Engineer: The target is an amidohydrolase from Planctomycetota, possibly a single domain of it: MLQPVEAVEQIEPLLAHLWMVRTFLKHAEEIQDSLEMLEIPRTLFDVIRATEPALQAGDHARYIHKLRGKMGRLREAREQLASQYSVYSDHTNFQMAARSLTATVVSIEAVLSQCPPPGSPPPQAAPSAD

The starting nanobody is: EVQLVESGGGLVQAGDSLRLSCTASGRTSSIRSVAWFRQAPGKEREFVSVILWGSGRSDYADSVRGRFSISADSAKNTVYLQMNSLKPEDTAVYYCAVREPVSRGRYRDGEGYDHWGQGTQVTVSS

Where do they meet?

Analyst: On a mostly helical target surface spanning Asp33 to Arg42 and Arg73 to Tyr88, rich in glutamates. Numbering is sequential along each chain, with no antibody scheme. The structures, and every gain or loss described, are computational estimates rather than measurements.

Engineer: Does isoleucine in place of the binder's Ser58, with leucine in place of Arg104, reduce binding?

Analyst: Yes, predicted binding falls. Ser58 in CDR2 only grazes target Leu35, and Arg104 in CDR3 grazes target Ser83 and Gln84. The variant has no reliable pose, and such light contacts don't explain the loss.

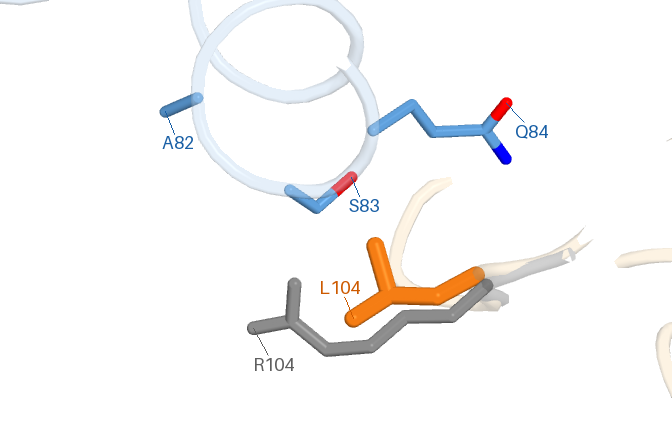
Leucine in place of Arg104, overlaid on the earlier pose near target Ser83 and Gln84, with the old side chain gray, the new orange and target residues blue. Here and below, any dashes link polar atoms that lie close in one sampled model; the description keeps to bonds found in a majority of the models.

Engineer: How do leucine in place of Gly105 and histidine in place of Tyr107 affect recognition?

Analyst: Predicted recognition suffers, and the placement becomes uncertain. In CDR3, Tyr107 rests against target Ser34, Leu35 and Glu36, while Gly105 brushes target Val87. Histidine may cover that patch less well, or leucine may restrict the loop.

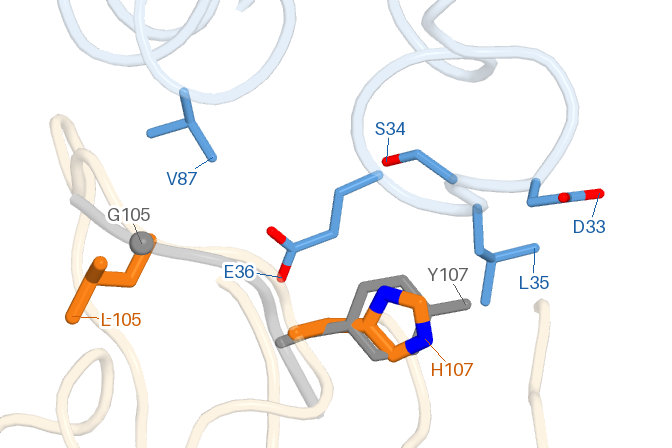
Histidine at 107 and leucine at 105, overlaid on the earlier pose near target Leu35, Glu36 and Val87.

Engineer: Would tyrosine in place of Ser55 and histidine in place of Arg57 improve on the running best?

Analyst: No, a predicted setback. Both original CDR2 residues engage target Glu39, Ser55 by a hydrogen bond and Arg57 by a salt bridge. No dependable pose emerges, but a bulky ring and a mostly neutral histidine plausibly serve that carboxylate poorly.

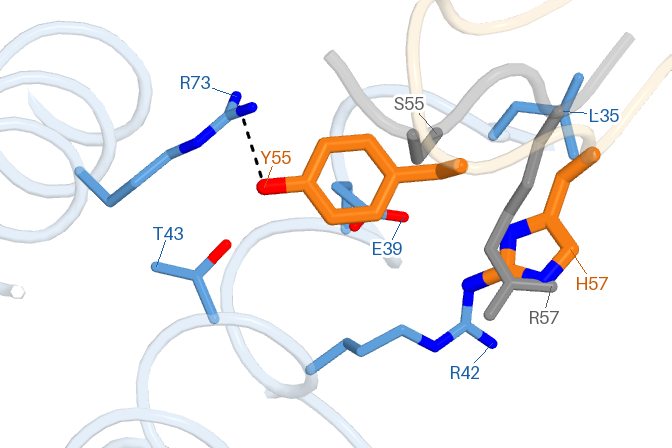
Histidine at 57 and tyrosine at 55, with target Leu35, Glu39 and Arg42.

Engineer: Before I order histidine in place of Leu52 and leucine in place of Asp59, do they hurt binding?

Analyst: Yes, modelled binding suffers. In CDR2, Leu52 nestles against target Leu35, Glu36 and Glu39, whereas Asp59 hardly reaches Leu35. A polar ring may fit worse than leucine, though the new contacts are uncertain.

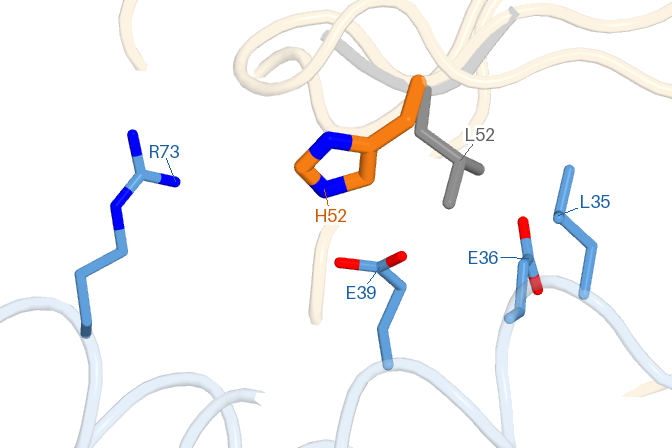
Histidine at 52, overlaid on the earlier pose near target Leu35, Glu36 and Glu39.

Engineer: Do asparagine in place of Arg32 and alanine in place of Arg106 reduce binding?

Analyst: Yes, in the prediction. Arg32 in CDR1 lies against target Gln80, and Arg106 in CDR3 against target Tyr88. The variant cannot be placed confidently; its shorter side chains may fall short of both.

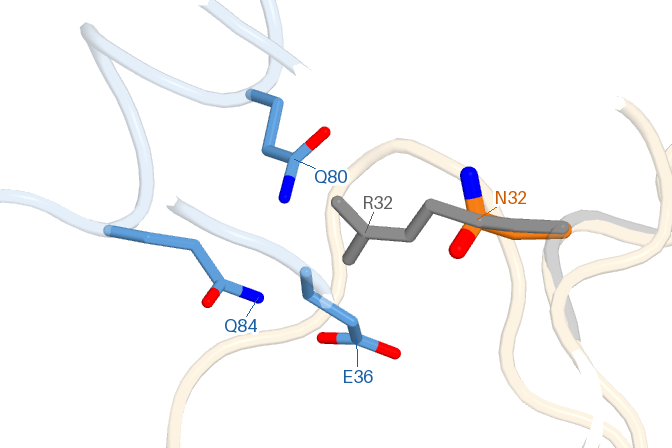
Asparagine at 32, overlaid on the earlier pose near target Glu36, Gln80 and Gln84.

Engineer: What happens to recognition with glutamate in place of Ser55 and leucine in place of Pro101?

Analyst: It is predicted to worsen, with no settled pose. Glutamate would put negative charge beside Ser55's partner, target Glu39, so repulsion is plausible. Pro101 in CDR3 only skims target Glu79 and Ser83, but may shape the loop.

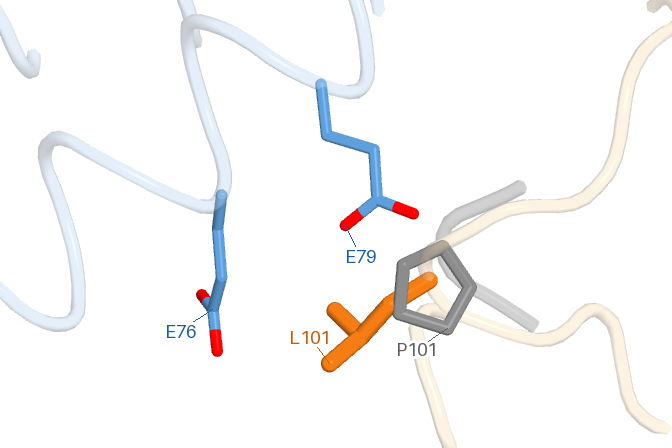
Leucine at 101, overlaid on the earlier pose near target Glu76 and Glu79.

Engineer: Would lysine in place of Ser33 and isoleucine in place of Asp59 give a better hit?

Analyst: No, a computed step backward. Ser33 in CDR1 hydrogen-bonds to target Glu36. Lysine offers a complementary charge but may be too long. Without a trustworthy pose, and with Asp59 also changed, that remains an inference.

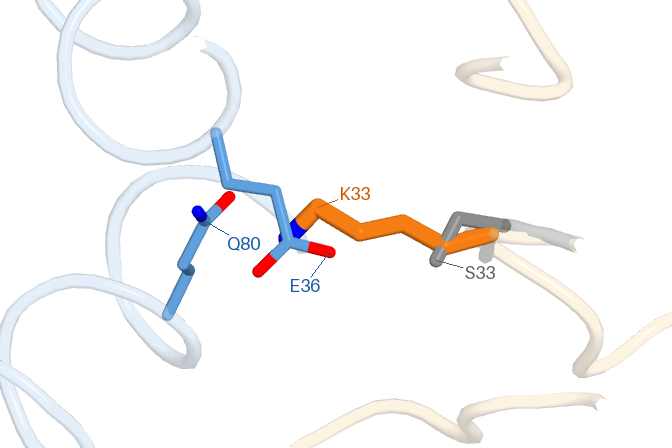
Lysine at 33, overlaid on the earlier pose near target Glu36 and Gln80.

Engineer: Before ordering glycine in place of Arg32 and phenylalanine in place of Tyr107, should I expect weaker binding?

Analyst: Yes, that is the prediction. Glycine removes the side chain meeting target Gln80, and phenylalanine removes a hydroxyl from the ring beside target Leu35. Either could matter; the new arrangement is unresolved. The starting design remains the running best.

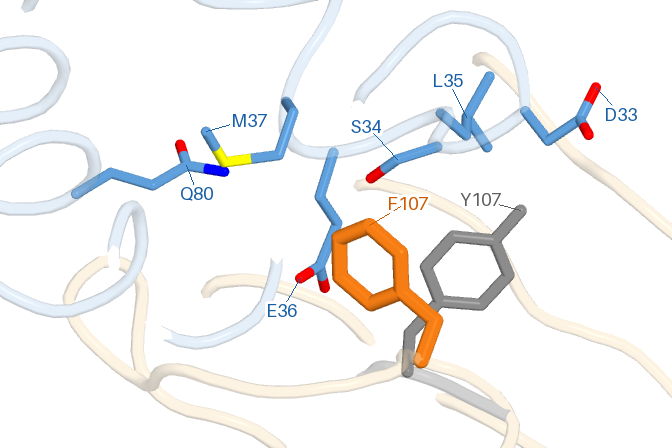
Phenylalanine at 107, overlaid on the earlier pose near target Ser34, Leu35 and Glu36.

Engineer: Do arginine in place of Gly54 and glycine in place of Ser103 reduce binding?

Analyst: No, predicted binding increases, and both carry forward. Gly54 in CDR2 scarcely reaches target Arg73; arginine packs against it and forms a salt bridge with target Glu76, perhaps outweighing the nearby like charge. Position 103 keeps its backbone hydrogen bond to target Gln84. This trial doesn't separate their contributions.

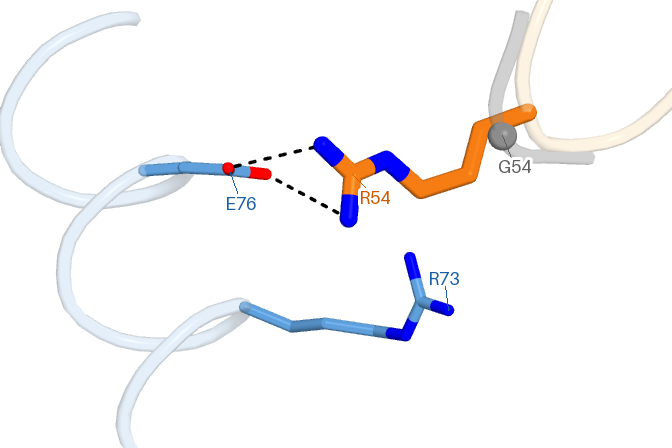
Arginine at 54, with target Arg73 and Glu76.

Engineer: How does recognition respond to tryptophan in place of Leu52 and leucine in place of Gly105?

Analyst: It suffers badly in the prediction, leaving no credible pose. Leu52 fits against target Leu35 and Glu39, where tryptophan may be too large. Leucine at 105, near target Val87, again accompanies a loss and could share the blame.

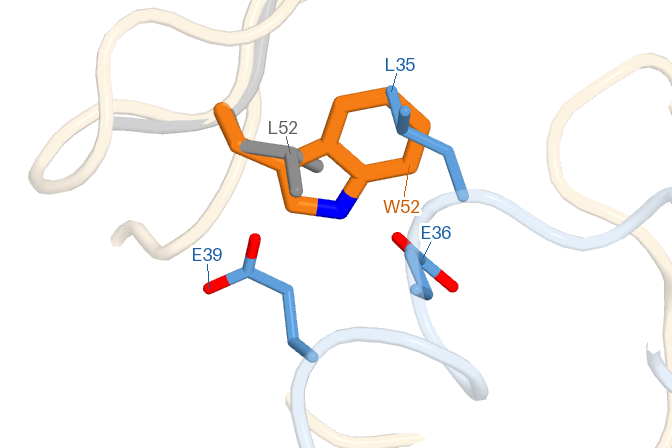
Tryptophan at 52, overlaid on the earlier pose near target Leu35, Glu36 and Glu39.

Engineer: Would phenylalanine in place of Arg32 and serine in place of Val102 improve on the running best?

Analyst: Yes, a large predicted improvement, and both stay. In the running best, Arg32 contacts target Gln80 and forms a salt bridge with Glu36. Phenylalanine gives up the bridge but packs against both residues and target Glu76, suggesting that coverage matters more than charge here. Val102 in CDR3 has no steady contact, whereas serine meets target Glu79. Neighbouring binder Pro101 also settles against Glu76 and Glu79.

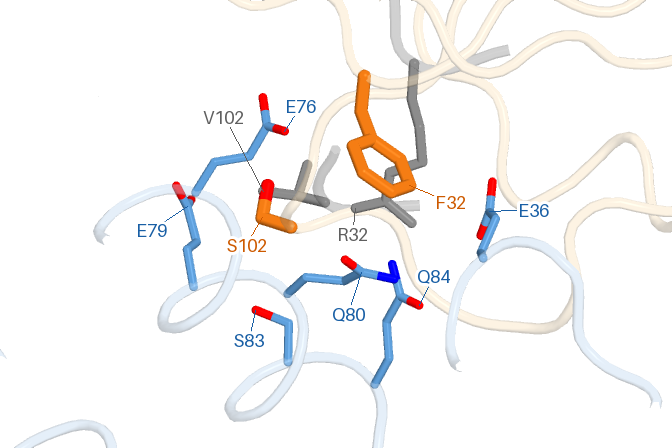
Phenylalanine at 32 and serine at 102, with target Glu36, Glu76, Glu79 and Gln80.

Engineer: Before I order tyrosine in place of Ser102 and phenylalanine in place of Tyr107, do they hurt binding?

Analyst: Yes, predicted binding drops sharply. Tyr102 adds a hydrogen bond to target Glu79 and contact with Gln80. Phe107 reaches target Asp33 but lacks the hydrogen bond Tyr107 now makes to the target's Leu35 backbone. Binder Ser55 also loses its bond to target Glu39, while Phe32 and Pro101 leave target Glu76. The local gains apparently cannot cover these losses.

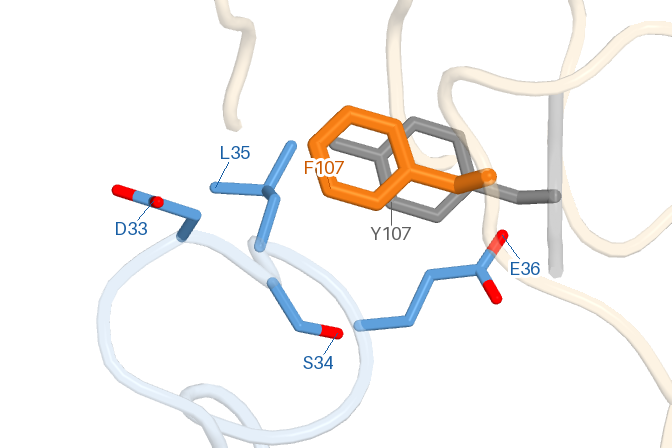
Phenylalanine at 107, with target Asp33, Ser34, Leu35 and Glu36.

Engineer: Do glutamate in place of Arg57 and asparagine in place of Pro101 reduce binding?

Analyst: Yes, greatly, as modelled. Glu57 touches target Leu35 and removes a like charge near target Arg42, but forfeits packing there and the Glu39 salt bridge. Asn101 keeps proline's packing but loses the backbone hydrogen bond to target Gln84, and binder Phe32 slips off target Glu76.

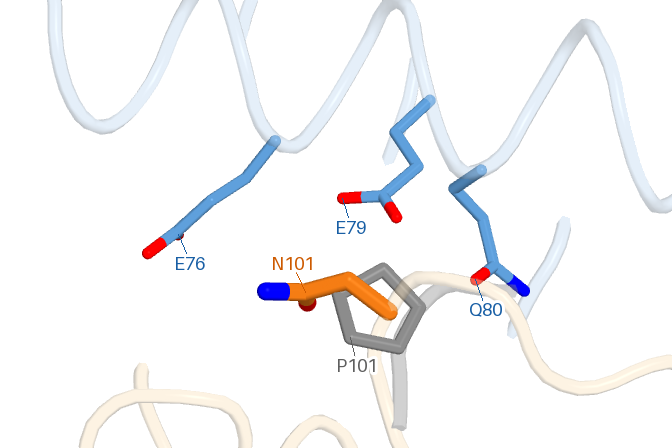
Asparagine at 101, with target Glu76, Glu79 and Gln80.

Engineer: What do leucine in place of Arg99 and phenylalanine in place of Tyr107 do to recognition?

Analyst: Predicted recognition is far poorer, with no reliable placement. Arg99 in CDR3 forms a salt bridge with target Glu36, which leucine cannot make. Phenylalanine again removes the hydroxyl, so two polar links are probably lost together.

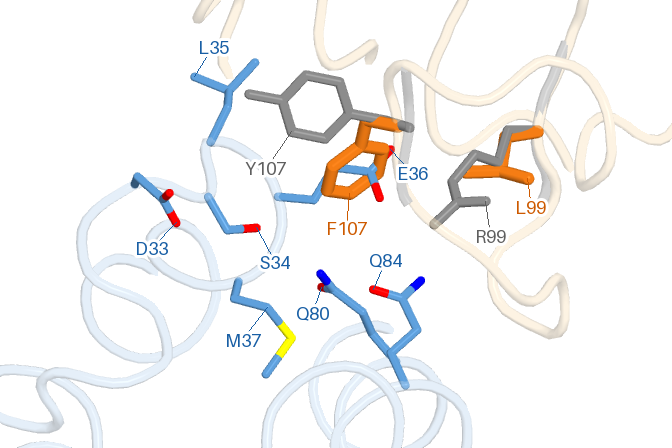
Phenylalanine at 107 and leucine at 99, overlaid on the earlier pose near target Leu35 and Glu36.

Engineer: Would histidine in place of Arg54 and serine in place of Gly103 give a better hit?

Analyst: Yes, a predicted improvement, and both are kept. His54 still packs against target Arg73 but loses the Glu76 salt bridge; a mostly neutral ring may offer contact without repulsion. Restored Ser103 retains the backbone bond to target Gln84. Elsewhere, binder Arg57 regains target Leu35, and binder Arg104 hydrogen-bonds to target Ser86. Either substitution could be responsible.

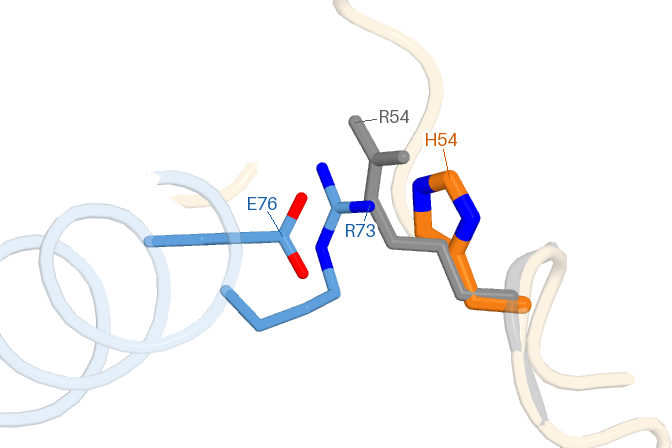
Histidine at 54, with target Arg73 and Glu76.

Engineer: Which design is best overall?

Analyst: This one, with Phe32, His54 and Ser102 as its net changes. Its interface is confidently modelled, and it is predicted to be far better than the start: EVQLVESGGGLVQAGDSLRLSCTASGRTSSIFSVAWFRQAPGKEREFVSVILWHSGRSDYADSVRGRFSISADSAKNTVYLQMNSLKPEDTAVYYCAVREPSSRGRYRDGEGYDHWGQGTQVTVSS

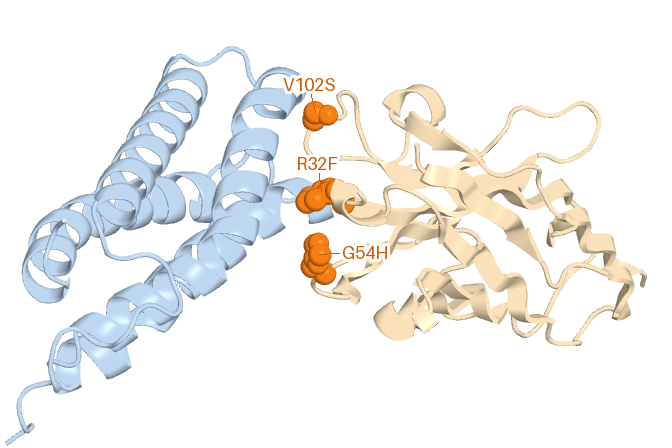
The final complex, with the target pale blue, the binder pale orange and side chains differing from the start as orange spheres.

Engineer: What does this target want from a binder?

Analyst: The predictions favor giving target Glu36 and Glu39 a serine and an arginine each: binder Ser33 and Arg99 for the first, Ser55 and Arg57 for the second. Around target Leu35, they favor leucine at binder position 52 and tyrosine, with its hydroxyl, at 107.

Along the target's Arg73 to Tyr88 stretch, they favor an aromatic ring at binder position 32, histidine at 54, proline at 101 and a small polar residue at 102. The backbone at 103 and arginines at 104 and 106 add hydrogen bonds.

They disfavor acidic residues facing target Glu39, larger side chains at binder positions 33, 55 and 105, rings at 52, short residues at 32 and phenylalanine at 107. Every trial pairs two substitutions, so each single-position preference remains an inference.